The surface this binder covers on its target, a CENP-V/GFA domain-containing protein from Rhodospirillales, is a patch of strands rich in isoleucine. Around it lie a tyrosine- and proline-bearing loop, several acidic side chains and a tryptophan.

Target sequence: MKLLRSRLKMTTKGKCLCGAIEVTSDEKPDQIIACYCESCQKACGGGASFNIIKTDEGARLSKGETKIYNDTADSGNSLERHFCGMCGSPIFSVTTAYPGLKIWKAGLFSDIDGLEVITNIWCDSAPSWSTINHSIPSHGKSRQ

The 64-residue minibinder meets this surface with its second and third helices.

Starting sequence: NSEEEEFEREVERLAEEAPSMSKEELQERVRRLIRRVKNSGLSQSALRRLLTALVIIHAKHESQ

Predicted structure:
Amino acid sequence: MKLLRSRLKMTTKGKCLCGAIEVTSDEKPDQIIACYCESCQKACGGGASFNIIKTDEGARLSKGETKIYNDTADSGNSLERHFCGMCGSPIFSVTTAYPGLKIWKAGLFSDIDGLEVITNIWCDSAPSWSTINHSIPSHGKSRQ
Amino acid sequence: NSEEEEFEREVERLAEEAPSMSKEELQERVRRLIRRVKNSGLSQSALRRLLTALVIIHAKHESQ
């Protein structure tokens, strides 16, 4: 009975590249924030990070443990960047700016086709080879 | 749900006010509202939508 009732929730899973870390989410993600800041470029190895906001209760590590890079945002808020110590995959970030939330990296989730980027932030930092979809609300230093 | 609608109005007002706020003031308003929304008992779908909106308001202001 307990297992049957849990199947009524739309659970979604994700994993790092090597499979040492797994995440289970109680609901399918639906909204992506693209961040083009330089730190996200370095942390994710590309032109941007792609982020899904969840409460601490809305998703959990179901296998493995992350390693943490401790950073500080320009605002002075703490920022923990969690990654897989075996393969390097970025997993999520936590910041004092958003208590009780995790900023998950969208590429972890196996069922992400059809999700939408709903905003682009830090667009003035985007490298020239990066293609930003300008039909989406975009925010840099003095914009939209 | 009237509680969800009230939070939606609060988030919309914060978005309108944010351009005139200091970074410190907005951060405090965002933290406070995040805590209230998380503790509201709303569905996970409503929480994601409202909390994502709050993060966007803050991130937009920070990138100014």

Every structure and binding outcome here is computed rather than measured. Each variant is made from the running best, initially the starting design, and its substitutions carry forward only if it improves on that design. Residues belong to the binder unless marked as the target's.

## Variant 1

Q27 hydrogen-bonds to target N77 and A97, while I56 rests against target I33, I118 and T119. Would Q27V with I56K be expected to raise or lower binding?

Lower it greatly, by prediction. V27 loses both hydrogen bonds, and K56 touches only target T119. Putting a charge beside hydrophobic side chains probably compounds the loss.

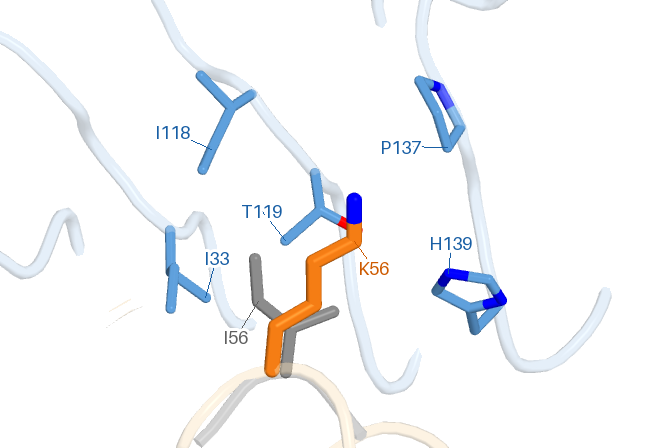
I56K near target I33, I118 and T119, with the old side chain gray, the new one orange and target residues blue. Throughout, dashed lines are the polar contacts of just the one model drawn; the text goes by what most predictions agree on, which may be fewer bonds.

## Variant 2

Q44 touches target E27, and Q64 has no steady partner. How do Q44S and Q64D affect recognition of the target?

Predicted recognition looks essentially the same. S44 adds a hydrogen bond to target E27, perhaps worth little in competition with water, and D64 stays unengaged.

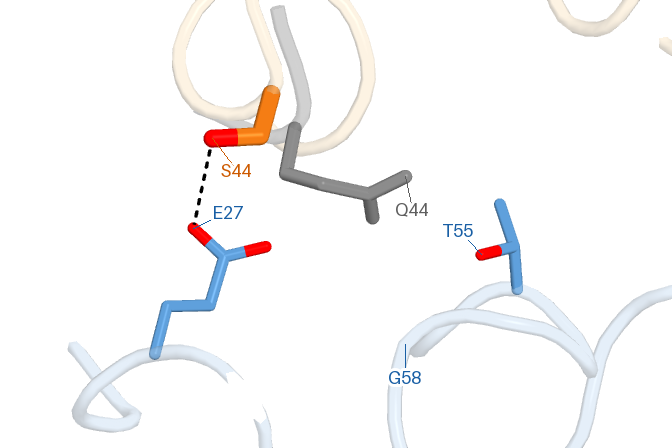
Q44S near target E27, T55 and G58.

## Variant 3

K60 lies against target H139, and S63 against target W122. What are K60W and S63F likely to do to binding?

They are predicted to diminish it. Both keep their partners, and W60 adds a hydrogen bond to target H139, so the contacts do not explain the decline.

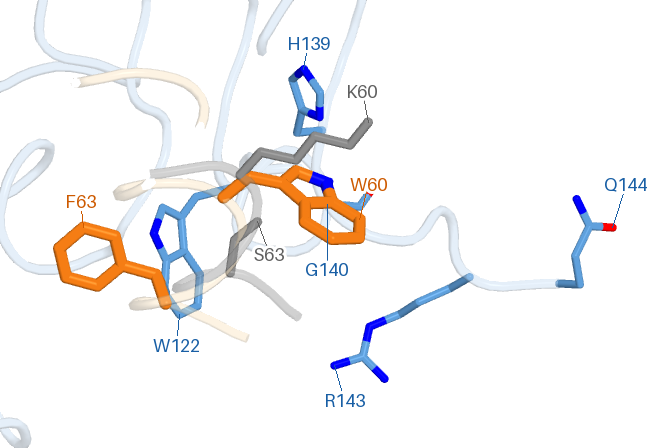
K60W and S63F near target W122 and H139.

## Variant 4

R31 hydrogen-bonds to target N77 and T96, and K60 touches target H139. Should I expect R31L with K60R to boost binding?

No, expect a decline. R60 keeps its contact, but L31 cannot make those hydrogen bonds, and I34 and R35 lose touch with target P99. A looser hold on that loop is the likely cause.

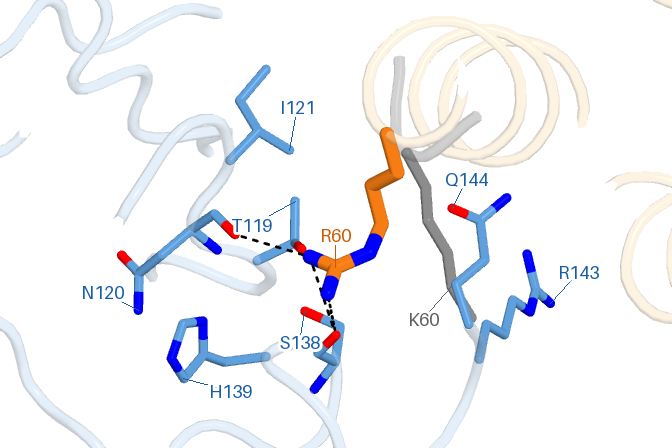
K60R near target T119, I121 and H139.

## Variant 5

Q27 bonds to target N77 and A97, and L51 meets target L101. How would Q27A and L51N change the interaction?

They would weaken it severely in the prediction, which finds no reliable placement for the binder. Removing hydrogen-bonding groups while making a hydrophobic contact polar may be too much at once.

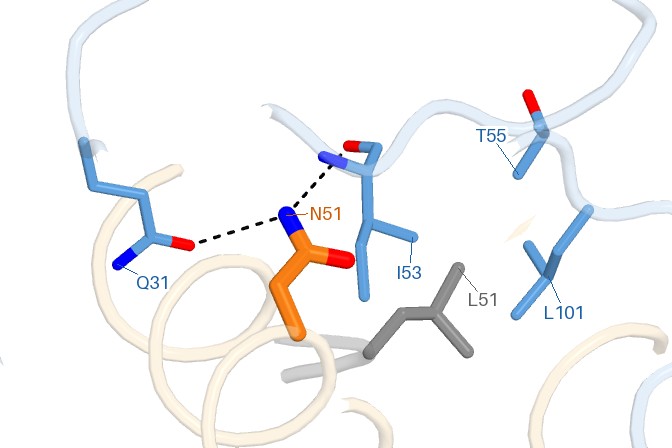
L51N near target I53, T55 and L101.

## Variant 6

I34 nestles among target Y98, P99 and L101, and S63 touches target W122. Would I34L with S63Y raise or lower binding?

A steep fall is predicted. Y63 keeps its partner, but L34 loses target P99, and contacts with target I118 and I121 disappear. Leucine's different branching or tyrosine's bulk may disturb how the helices sit.

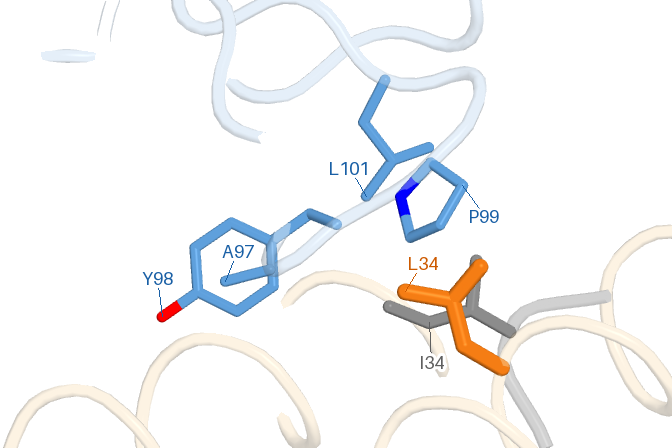
I34L near target Y98, P99 and L101.

## Variant 7

A59 touches target I121, and K60 target H139. What effect do A59M and K60T have on recognition?

Modelled recognition suffers. M59 additionally reaches target Y98 and T60 keeps its partner, but S63 parts from target W122 and R35 from target P99. Methionine may gain its contact at the expense of the wider fit.

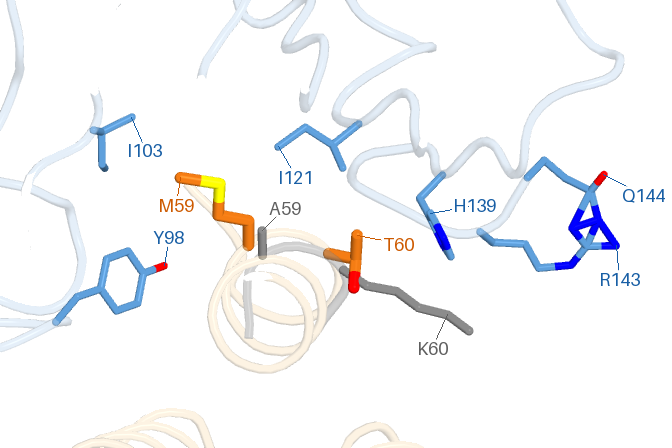
A59M and K60T near target Y98, I121 and H139.

## Variant 8

I34 contacts target Y98, P99 and L101, while Q64 is free. What are I34V and Q64N likely to do to binding?

Diminish it, the prediction says. V34 keeps its partners and N64 grazes target K141, but Q27 loses target A97. The shorter valine may subtly reposition the second helix.

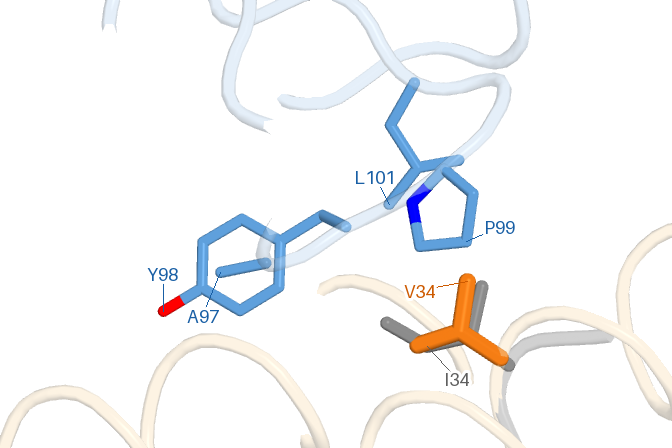
I34V near target A97, Y98, P99 and L101.

## Variant 9

A59 and K60, late in the third helix, touch target I121 and H139 respectively. Should I expect A59Q with K60A to boost binding?

Yes, a boost is predicted, and this becomes the running best. Both contacts persist, Q59 hydrogen-bonds to target Y98 and W122, and E62 also meets that tryptophan. Glutamine's amide probably suits the polar groups on these rings better than methionine does, though K60A may contribute.

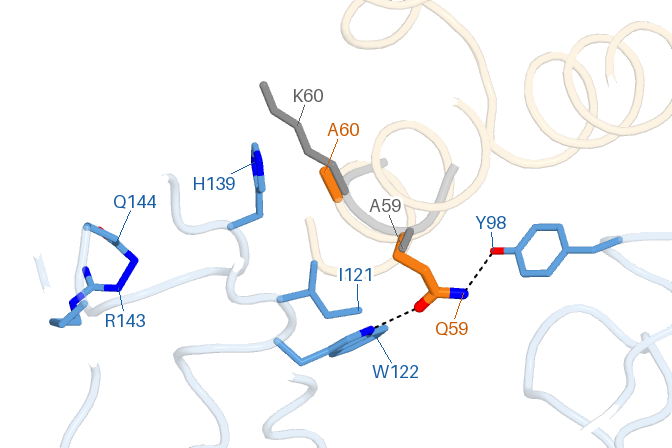
A59Q and K60A near target Y98, I121, W122 and H139.

## Variant 10

V55 covers target I53 and Y98, and I56 covers target I33, I118 and T119. How would V55D and I56T change the interaction?

They would weaken it drastically in the model, leaving no dependable bound arrangement. Burying a charge and a hydroxyl on this hydrophobic patch probably strips them of water without compensation.

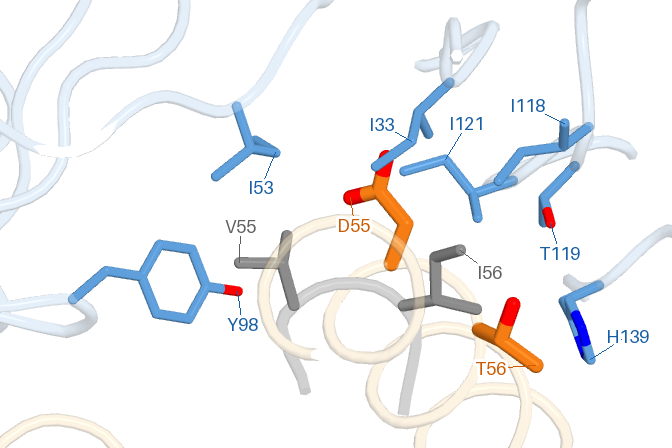
V55D and I56T, laid onto the earlier design's pose, near target I33, I53 and Y98.

## Variant 11

In the running best, I34 touches target Y98 and L101, and S63 target W122. How does recognition respond to I34V with S63F?

Predicted recognition suffers badly. V34 loses target Y98, although F63 gains target D74. Each substitution has already appeared in a losing pair, so both are suspect, but neither is isolated.

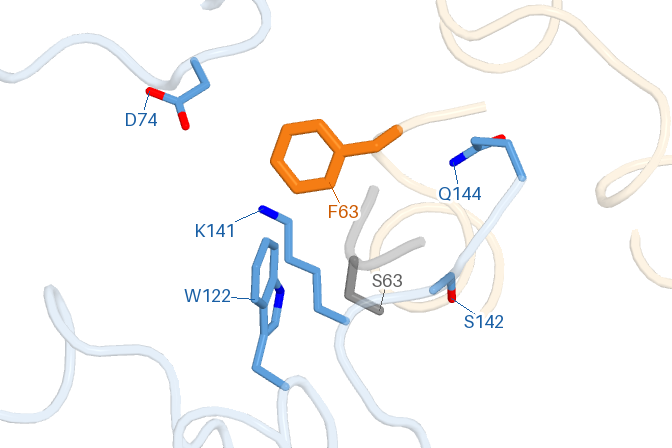
S63F near target D74 and W122, with the old binder laid onto the new pose.

## Variant 12

K38 lies along target T55, G100 and L101, and the backbone of S45 hydrogen-bonds to target E27. What are K38L and S45R likely to do to binding?

Nothing, by prediction. R45 keeps the backbone bond, which needs no particular side chain. L38 and I34 lose target L101, perhaps offset by Q44 and L47 engaging target T55.

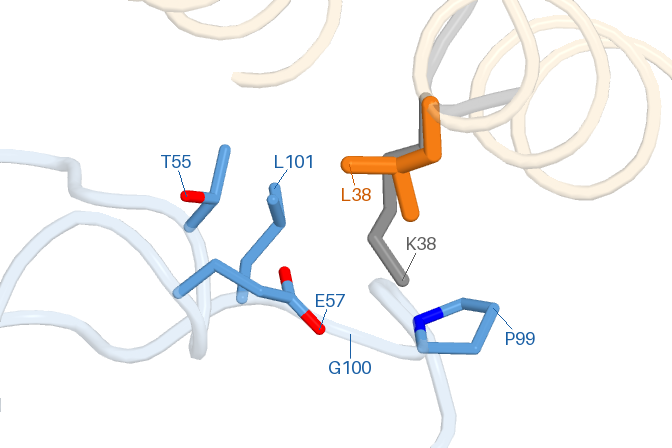
K38L near target T55, G100 and L101.

## Variant 13

R35 leans on target P99, and Q44 on target E27. Should I expect R35W with Q44N to boost binding?

No, expect a large decline, with no trustworthy model of the complex. Since position 44 tolerates serine, the bulky tryptophan is the likelier culprit, though that remains an inference.

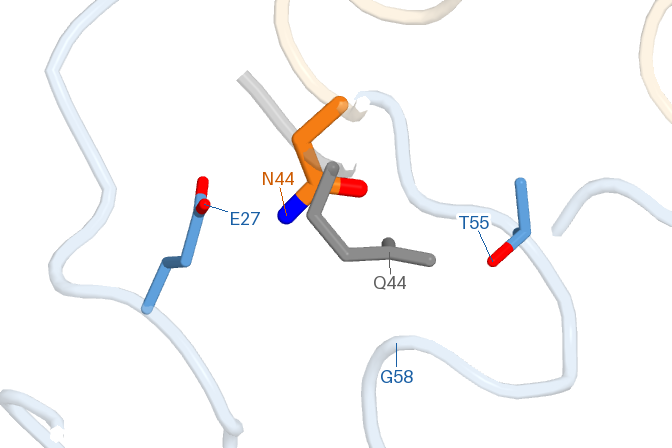
Q44N, laid onto the earlier design's pose, near target E27, T55 and G58.

## Variant 14

R32 makes no lasting contact, while K38 touches target T55, G100 and L101. How would R32E and K38L change the interaction?

They likely wouldn't change its computed strength. E32 stays off the interface, which probably makes the charge reversal harmless, and L38 again keeps target T55 and G100.

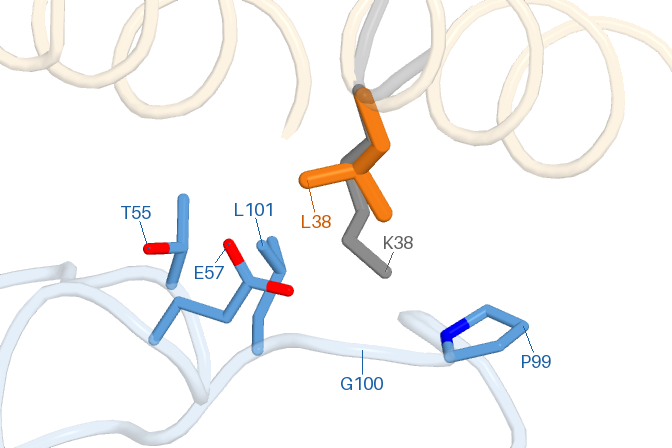
K38L near target T55, E57 and G100.

## Variant 15

R48 forms salt bridges with target E27 and D30, and R49 brushes target Q31. Would R48K with R49N raise or lower binding?

Neither; predicted binding is about unchanged. K48 bridges only to target D30, and N49 still skims target Q31. The bridge to target E27 appears dispensable.

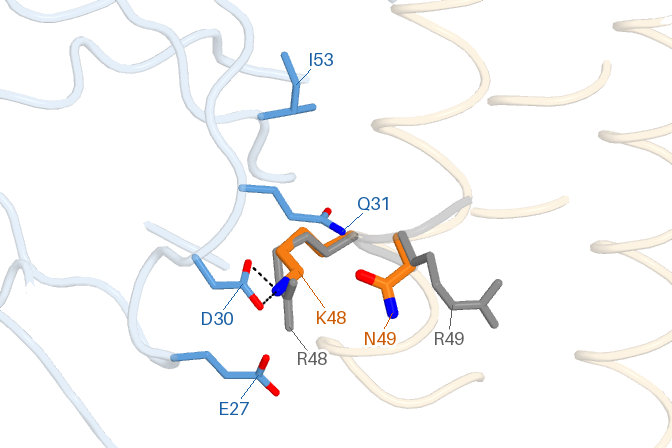
R48K and R49N near target E27, D30 and Q31.

## Variant 16

I34 meets target Y98 and L101, and K38 target T55, G100 and L101. How do I34F and K38Q affect recognition?

Recognition is predicted to suffer. F34 touches target P99 and Q38 bonds to its backbone, but the binder shifts and Q27 loses its hydrogen bonds. The larger ring may lever the helix out of position.

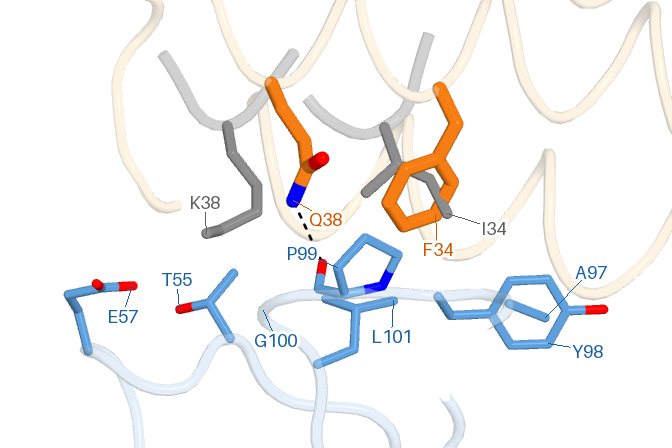
I34F and K38Q near target Y98, P99 and L101.

## Variant 17

Q27 and R31 both hydrogen-bond to target N77, and to the backbone of target A97 and T96 respectively. What are Q27E and R31Q likely to do to binding?

Little or nothing is expected. E27 holds target N77, while Q31 bonds to the backbone of target T96 and A97. The polar pair apparently shares out the same work differently.

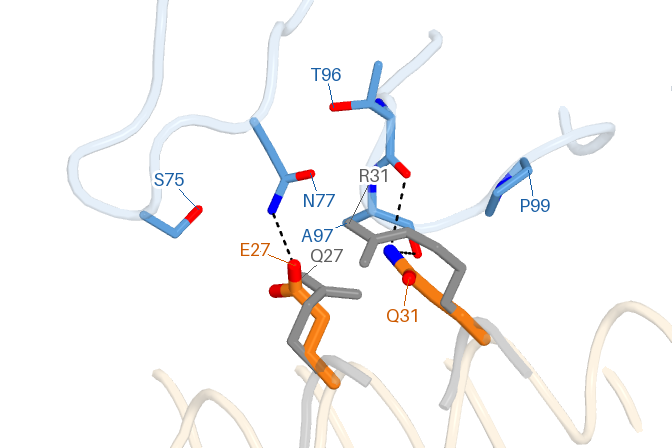
Q27E and R31Q near target N77, T96 and A97.

## Variant 18

K38 rests on target T55, G100 and L101, and R48 pairs with target E27 and D30. Should I expect K38R with R48N to boost binding?

Yes, a boost is expected, making this the running best. R38 forms a salt bridge with target E57 and a hydrogen bond to the backbone of target G100. N48 gives up the salt bridges and settles against target K54. Arginine's reach at 38 may help, as may removing a positive charge near that lysine.

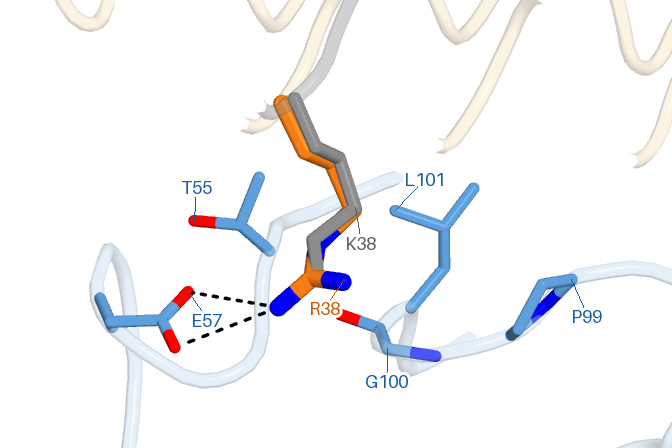
K38R near target E57, G100 and L101.

## Variant 19

S45 bonds through its backbone to target E27, and L51 touches target L101. How would S45R and L51A change the interaction?

They would strengthen it, by prediction, and both are kept. R45 and R49 form salt bridges with target D30, N48 bonds to the backbone of target T55, and A51 still touches target L101. S45R brings no gain alongside K38L, so the smaller alanine or the earlier R48N may let this helix settle where arginine is useful.

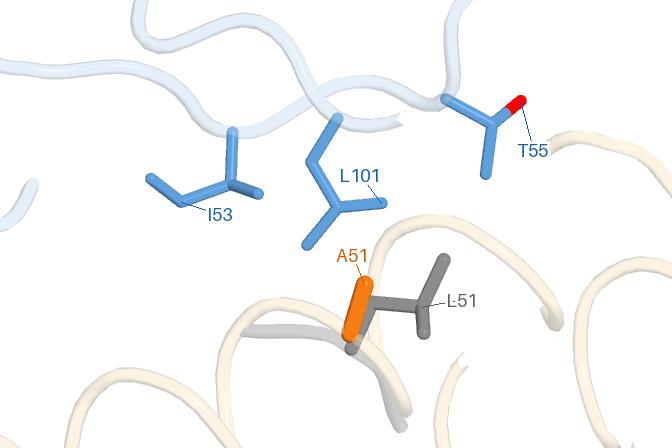
L51A near target I53, T55 and L101.

## What the target favors

The best design overall is variant 19, which carries K38R, S45R, R48N, L51A, A59Q and K60A and is predicted to bind far better than the start.

Final sequence: NSEEEEFEREVERLAEEAPSMSKEELQERVRRLIRRVRNSGLSQRALNRLATALVIIHQAHESQ

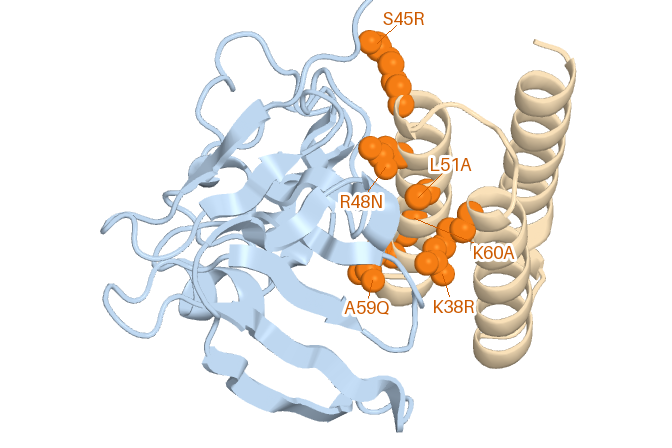
The final complex, with the target pale blue, the binder pale orange and side chains that differ from the start as orange spheres.

Because substitutions come in pairs, preferences at single positions are inferred. The predictions favor a hydrophobic center, with V30 and I34 against target Y98, and T52, V55 and I56 over the patch around target I33 and I53. Alanine suffices at 51 and 60.

Around that center they favor polar side chains with specific partners. Positions 27 and 31 suit hydrogen bonding to target N77 and the nearby loop backbone, and glutamine at 59 links target Y98 and W122. Arginines at 38, 45 and 49 meet target E57 and D30, with neutral asparagine at 48 beside target K54.

The predictions disfavor variants with charged or polar replacements at 55 and 56, nonpolar residues at 27 or 31, aromatics at 35, 60 or 63, or valine, leucine or phenylalanine in place of I34.